Side-chain changes in a minibinder against cytochrome c

The target is cytochrome c from Alphaproteobacteria.

Target sequence: MSRLPAYRATIRPLTLRGTLCVLAAALAATPAFAAGDLEAGRKKARMCQVCHGLDGIGKNPDVPNLAGESPQYITRQLKAFRSGERTHAQMSIIAKGLSDEDIANVATYYSKIKVEVTLP

Starting binder sequence: QPSPEYLMSQYIIKRGFVKYFLENPSTDPEVEAYVNKSIPQLKKEREELYAKFTPEQKKELEQKEKETDERFKRENELQ

Structure prediction before any mutation:
């Protein structure tokens, strides 16, 4: 006596569609503000203006130019001044007043100043 | 000892930073708290520098301050 059922139900898992949508939404949430804002950087650069100018040209013999400098370098130096890893009588004070956003913005501003070089 | 020119530069720098901090509050509360703690110290250091200048040096300092302010006007007009 065979008791095998004459039909088979095919069950499809429904969870794959939901998983794909969640992954796509997570990728869409990537922040678009990883780089500094140029306009905010120009405004913040008024803090730097006394010594470096808005043109990024040092106004005193001991003040480096910032015009066209690497934004990664500017960022590293400002963070080093803020933490005390690097010290300078003026820059150590200035850097303590800068947020991470401020640093990214001012680094973006000065790095985008175009510099024309003439060899000696 | 530091030159009079260097000390005048320090005075102008501290003046410029105090003015900037008062006119441009940060949106970060921790940065703003640090700035507000620092302003009295910068003002005191500026006053101590000023007290070291002769009357002739104070006149020279006034001229340098005017030149700095005129540069700021030119630079800010380019925005």

All structures and outcomes here are computed predictions, and real binding may differ.

Round 1 mutates arginine 71, in the binder's third helix, to tryptophan. The variant ranks worse than its parent, the best design so far, and is set aside. Arg71 hydrogen bonds to the backbone of target Gln49 and Val50 and rests against target Lys59, whereas the tryptophan variant has no reliably predicted position on the target. A rigid indole probably cannot stand in for a flexible side chain tipped with several hydrogen bond donors.

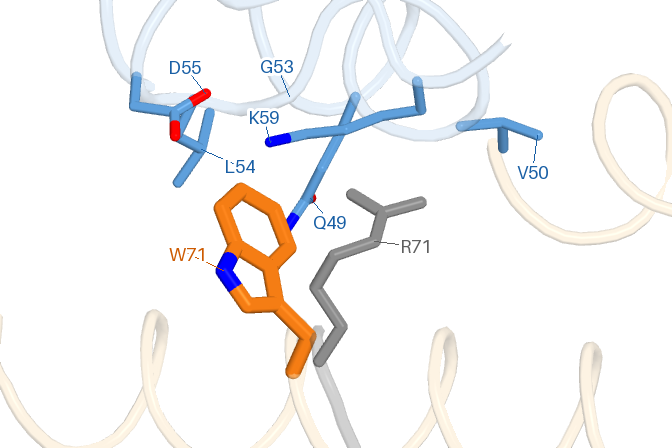
Arginine 71 (gray) to tryptophan (orange), overlaid on the parent's pose, with target Gln49, Val50, Asp55 and Lys59 among the residues in blue. Only one of the repeated predictions is pictured each time, with dashes for its possible hydrogen bonds; some don't hold up in repeat predictions, and the text doesn't count them.

Round 2 changes arginine 71 to methionine, which is expected to hurt. The binder again lacks a dependable placement. Methionine is long and flexible but cannot donate hydrogen bonds to the target backbone, which suggests that the polar tip of arginine matters as well as its reach.

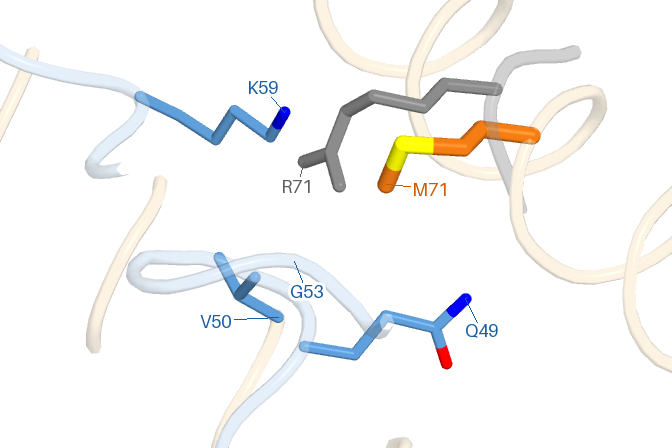
Arginine 71 to methionine, overlaid on the parent's pose near target Gln49, Val50 and Lys59.

In round 3, phenylalanine 17 in the first helix becomes serine, and the design ranks worse. Phe17 lies against target Ile94, and with serine the model cannot settle on a complex. The likely cause is that a small, polar side chain leaves this hydrophobic spot uncovered.

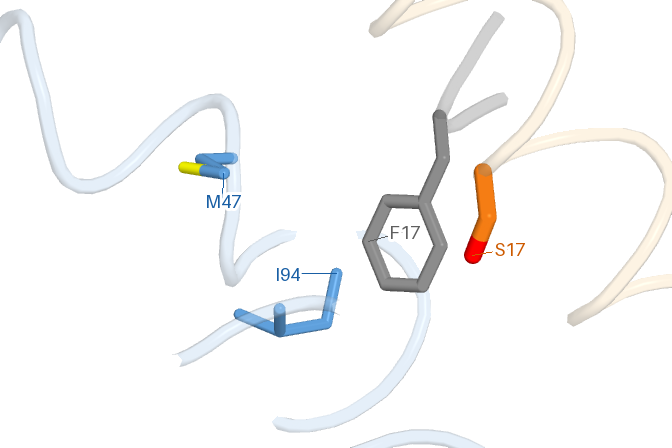
Phenylalanine 17 to serine, with target Met47 and Ile94.

Round 4 takes tyrosine 20, also in the first helix, to phenylalanine. The ranking is about the same, so the parent keeps tyrosine. Both rings sit against target Arg46 and Met47. Since the two residues differ only by a hydroxyl, the ring appears to supply the useful contact.

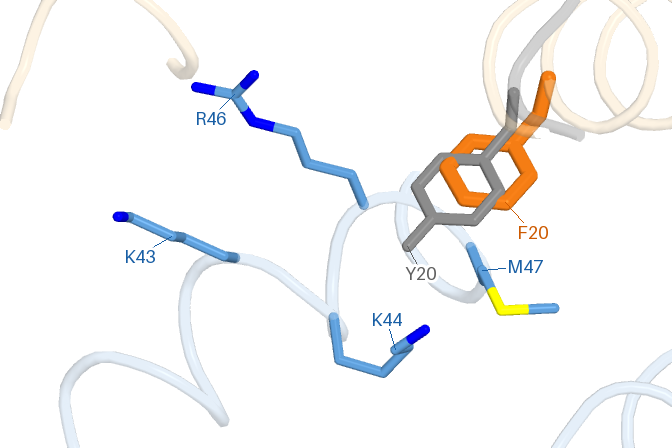
Tyrosine 20 to phenylalanine, with target Lys43, Lys44, Arg46 and Met47.

Mutating glutamate 75 to tyrosine in round 5 is expected to hurt. From the third helix, Glu75 hydrogen bonds to target Gln49 and touches target Leu54, although it lies near the like charge of target Asp55. Tyrosine removes that charge, yet leaves the binding arrangement uncertain. The fit and hydrogen bonding of glutamate may outweigh any repulsion.

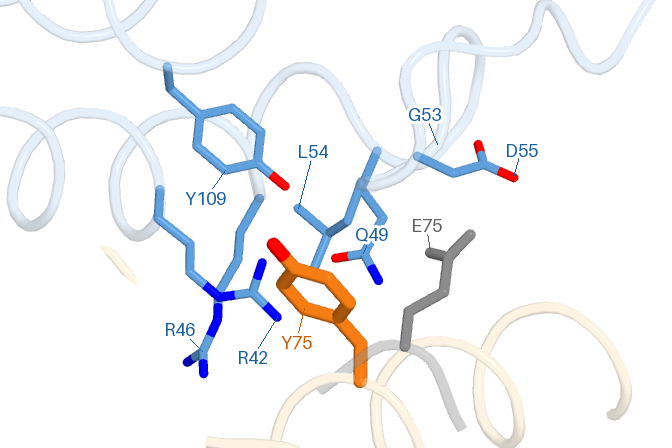
Glutamate 75 to tyrosine, overlaid on the parent's pose near target Gln49, Leu54 and Asp55.

Round 6 changes leucine 78, at the end of the third helix, to lysine, and the variant ranks about level with the parent. Leu78 only grazes target Arg42, and lysine finds no lasting partner, so there seems to be little to lose here in this parent. Leucine stays.

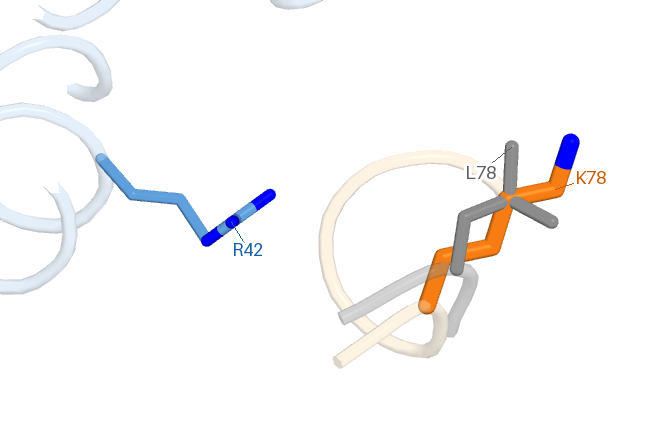
Leucine 78 to lysine, with target Arg42.

Round 7, arginine 71 to leucine, ranks worse. No trustworthy complex emerges, and the leucine side chain has no means of bonding to the backbone of target Gln49 and Val50. Three largely nonpolar replacements of different shapes have now fared alike, pointing to a need for the guanidinium group of arginine.

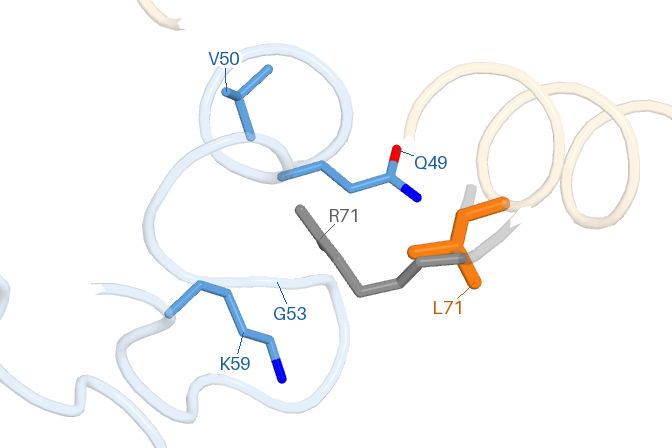
Arginine 71 to leucine, overlaid on the parent's pose near target Gln49, Val50 and Lys59.

Round 8 combines phenylalanine 17 to leucine with aspartate 28 to asparagine. The pair ranks better and becomes the new parent. Leu17 keeps the contact with target Ile94 and adds target Gln90. In a binder loop, Asp28 only brushes target Ser99, and Asn28 has no consistent contact. Elsewhere, binder Tyr6 meets target Asp62, and binder Asn76 meets target Arg46. An aliphatic side chain may fit position 17 better than a flat ring, but the effects of the two mutations cannot be separated.

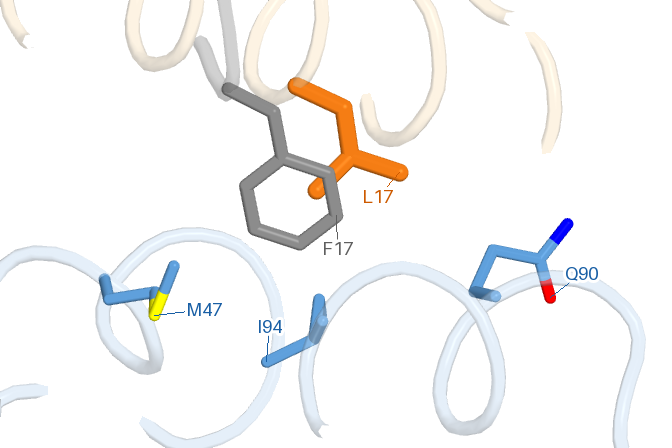
Phenylalanine 17 to leucine, with target Met47, Gln90 and Ile94.

In round 9, leucine 17 to methionine is expected to help, and it is carried forward. Met17 reaches target Ile93 as well as Gln90 and Ile94. Binder Ile13 also gains a contact with target Asn60, while binder Asn76 loses its packing against target Arg46. Set beside serine, phenylalanine and leucine, methionine suggests that this patch favors a hydrophobic chain flexible enough to follow its surface.

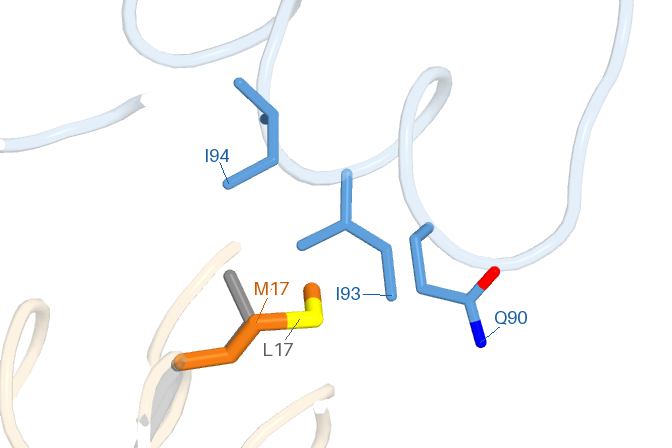
Leucine 17 to methionine, with target Gln90, Ile93 and Ile94.

Round 10 mutates leucine 42, in the second helix, to arginine. The variant ranks far worse. Leu42 scarcely reaches target Ile93, whereas Arg42 lies against it and hydrogen bonds to the backbone of target Ala89. These added contacts do not explain the drop. One possibility is that leucine supports the binder's own fold.

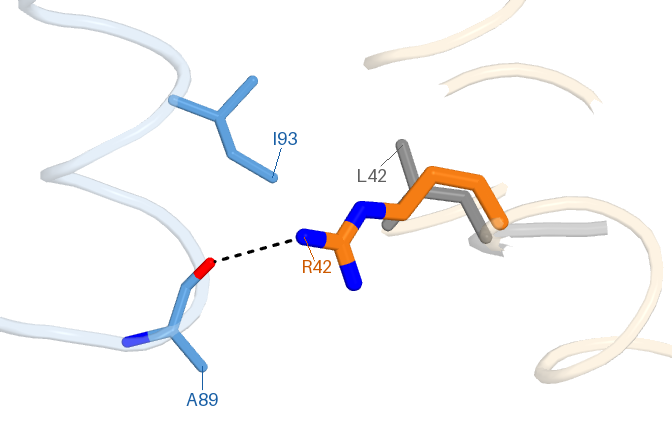
Leucine 42 to arginine, with target Ala89 and Ile93.

Round 11 pairs glutamate 75 to valine with asparagine 76 to tryptophan, and together they are expected to hurt greatly. In the parent, both residues hydrogen bond to target Gln49, and Glu75 also touches target Gly53 and Leu54 and bonds to the Leu54 backbone. The variant cannot be placed with confidence. Disruption of this polar network is a plausible cause, though neither mutation can be blamed alone.

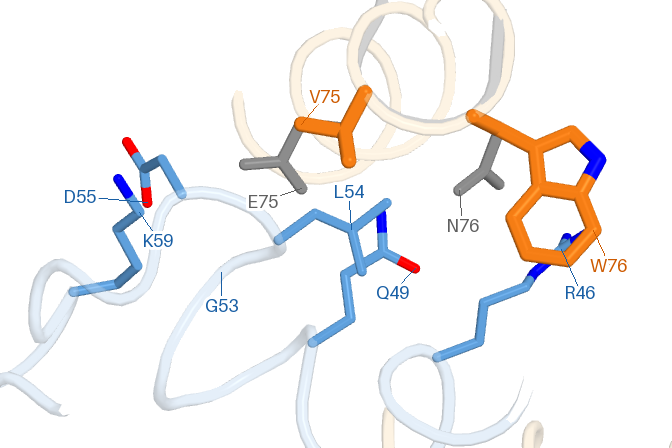
Glutamate 75 to valine and asparagine 76 to tryptophan, overlaid on the parent's pose near target Arg46, Gln49, Gly53 and Leu54.

In round 12, tyrosine 20 becomes tryptophan and asparagine 76 becomes aspartate. This design ranks far worse than the parent. Trp20 still lies against target Arg46 and Met47, while Asp76 trades the hydrogen bond to target Gln49 for a salt bridge with Arg46. Binder Phe21 and Glu75 gain packing against target Ile94 and Gln49, respectively. The contacts offer no clear explanation, although the larger ring may fit poorly, or the lost hydrogen bond may be worth more than the new charge pair.

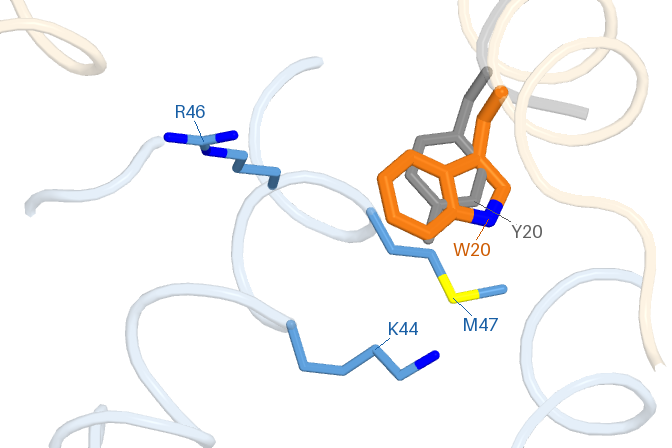
Tyrosine 20 to tryptophan, with target Lys44, Arg46 and Met47.

Round 13 changes phenylalanine 72, in the third helix, to threonine. It ranks better and takes over as the parent. Phe72 presses against target Gln49 and Val50, which the smaller Thr72 only skims. Elsewhere, binder Ile13 gains target Val63, binder Val31 gains target Ile93, and binder Asn28 hydrogen bonds to the backbone of target Lys96. In exchange, binder Gln10, Phe21 and Tyr34 lose contacts with target Gln90, Ile93 and Lys96, respectively. Removing the bulky ring may let the whole binder settle differently, with a benefit that appears far from the mutation.

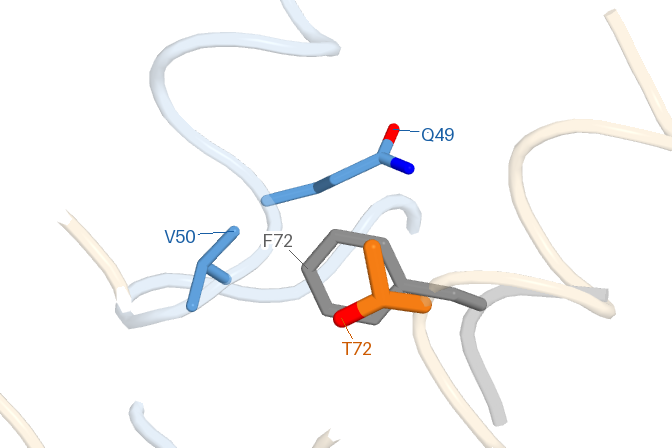
Phenylalanine 72 to threonine, with target Gln49 and Val50.

Serine 9 to threonine and threonine 72 to leucine, made together in round 14, are expected to hurt. In the first helix, Ser9 touches target Pro61, whereas Thr9 leans on target Asn60 and hydrogen bonds to it. Leu72 restores packing against target Gln49 and Val50. Among other shifts, the binder loses the Ile13 and Asn28 contacts gained in the previous round. This partial reversal fits the idea that bulk at position 72 is unfavorable, but Thr9 may also contribute.

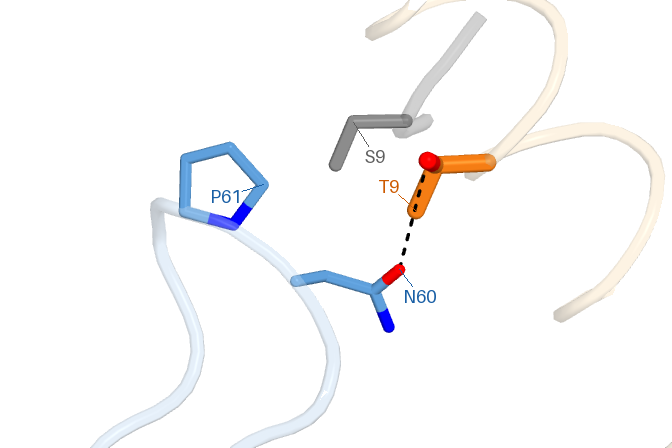
Serine 9 to threonine, with target Asn60 and Pro61.

Round 15 mutates asparagine 76 to phenylalanine, and the result ranks far worse. In this parent, Asn76 rests against target Arg46 and hydrogen bonds to target Gln49. With phenylalanine, no reliable arrangement is predicted. Every variant replacing Asn76 has fallen sharply, and this single mutation is the clearest sign that a compact, neutral amide suits the site.

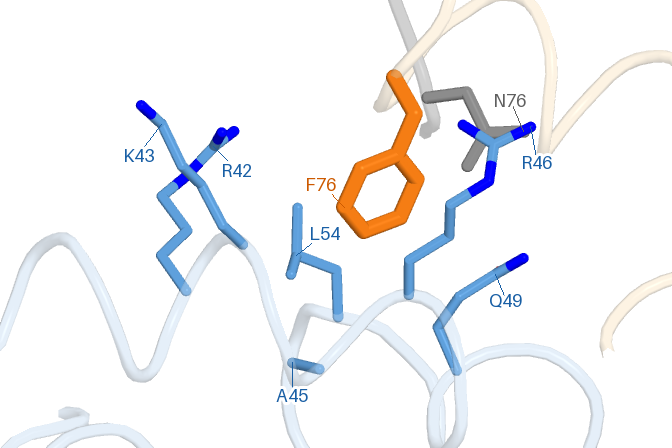
Asparagine 76 to phenylalanine, with target Arg42, Arg46, Gln49 and Leu54.

In round 16, leucine 78 to aspartate is expected to hurt. Leu78 now lies against target Leu54, while Asp78 makes only glancing contact with target Arg42. Some contacts appear elsewhere, but target Lys96 loses both its hydrogen bond with binder Asn28 and its salt bridge with binder Glu30. Lysine may have been tolerated earlier because leucine lacked the Leu54 contact in that parent, or because lysine suits a helix better than aspartate does.

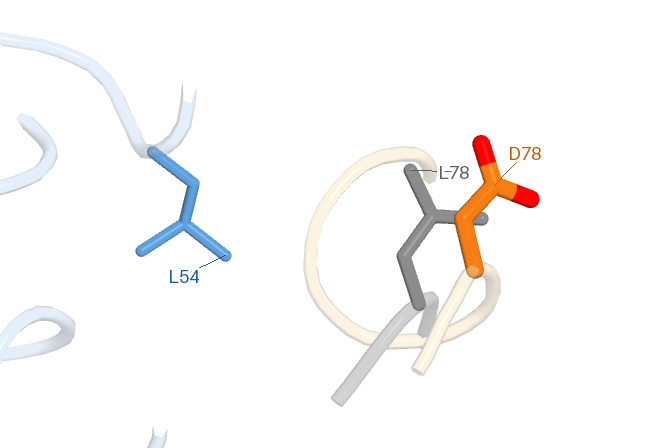
Leucine 78 to aspartate, with target Leu54.

Round 17 joins tyrosine 6 to glutamine, in the first helix, with asparagine 24 to tyrosine, in the following loop. The combination ranks far worse. Tyr6 has only a faint contact with target Asp62, Gln6 has no steady one, and neither residue at position 24 holds on to the target. Farther away, binder Ile13 loses target Cys51 and Asn60, binder Phe21 trades target Met47 for Ile93, and binder Arg71 gains bonds to target Asp55 and Ile57. The local contacts do not account for so large an effect, which may be indirect.

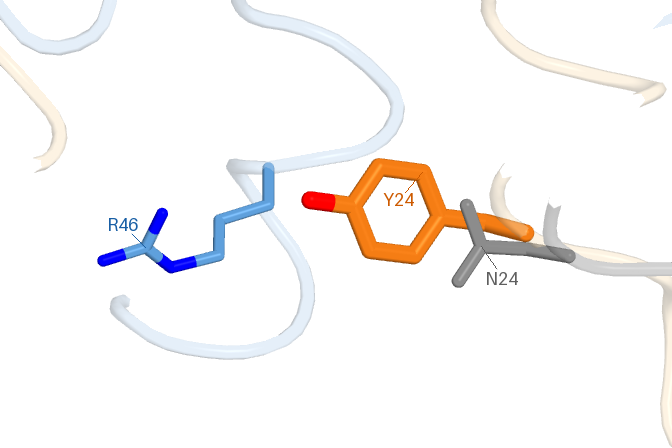
Asparagine 24 to tyrosine, with target Arg46.

Round 18 takes lysine 64, in the third helix, to tyrosine, a mutation expected to hurt badly. Lys64 has no stable target partner, while Tyr64 hydrogen bonds to target Asn60 and the backbone of target Lys59. Despite further gains elsewhere, binder Ile13 loses target Val63, and binder Asn28 and Glu30 both lose target Lys96. The new bonds may draw the binder into a less favorable overall position.

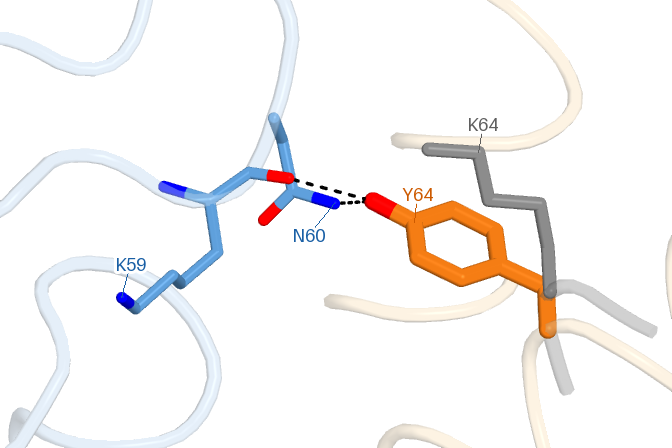
Lysine 64 to tyrosine, with target Lys59 and Asn60.

In round 19, tyrosine 6 becomes arginine and glutamate 75 becomes lysine. The variant ranks far worse, and the parent stands. Tyr6 is marginal beside target Asp62, but Glu75 fits against target Gln49 and Leu54 and bonds to the Leu54 backbone. Although positive charges might seem to complement target Asp62 and Asp55, the model finds no convincing complex. Lysine cannot accept a hydrogen bond as glutamate does, which may matter, but the share due to Arg6 is unknown.

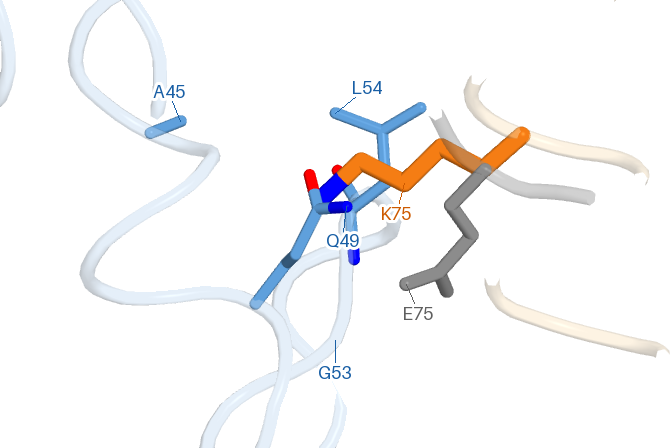
Glutamate 75 to lysine, overlaid on the parent's pose near target Gln49, Gly53 and Leu54.

The best design overall comes from round 13 and carries Met17, Asn28 and Thr72. It ranks far better than the start, and its interface is predicted with confidence.

Final binder sequence: QPSPEYLMSQYIIKRGMVKYFLENPSTNPEVEAYVNKSIPQLKKEREELYAKFTPEQKKELEQKEKETDERTKRENELQ

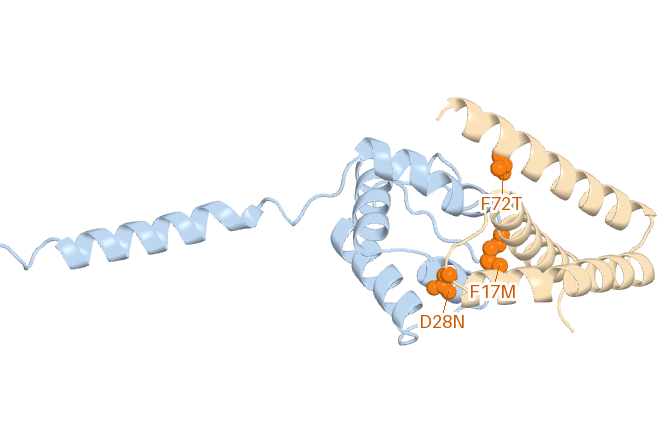
The whole final complex, with the target pale blue, the binder pale orange and the side chains that differ from the start shown as orange spheres.

Against this target, the predictions favor a hydrophobic face on the binder's first helix. Ile13 sits among target Cys51, Asn60, Val63 and Gln90, a flexible Met17 covers target Gln90 and Ile94, and aromatic rings at binder positions 20 and 21 meet target Met47, with tyrosine or phenylalanine serving about equally at 20. In the loop and second helix, binder Asn28 and Glu30 hold target Lys96, while binder Val31 and Tyr34 cover target Ile93, although none of these four is tested alone.

On the third helix, the predictions favor specific polar side chains: Arg71 for the backbone of target Gln49 and Val50, Glu75 for the backbone of target Leu54, and Asn76 for target Gln49. They also prefer a small threonine at binder position 72 and leucine over aspartate at 78. The changes to avoid are hydrophobic or aromatic replacements at 71, 75 and 76, serine at 17, arginine at 42 and tyrosine at 64. Those last two add hydrogen bonds yet rank far worse, so a new contact has to be judged by its predicted effect on the whole complex.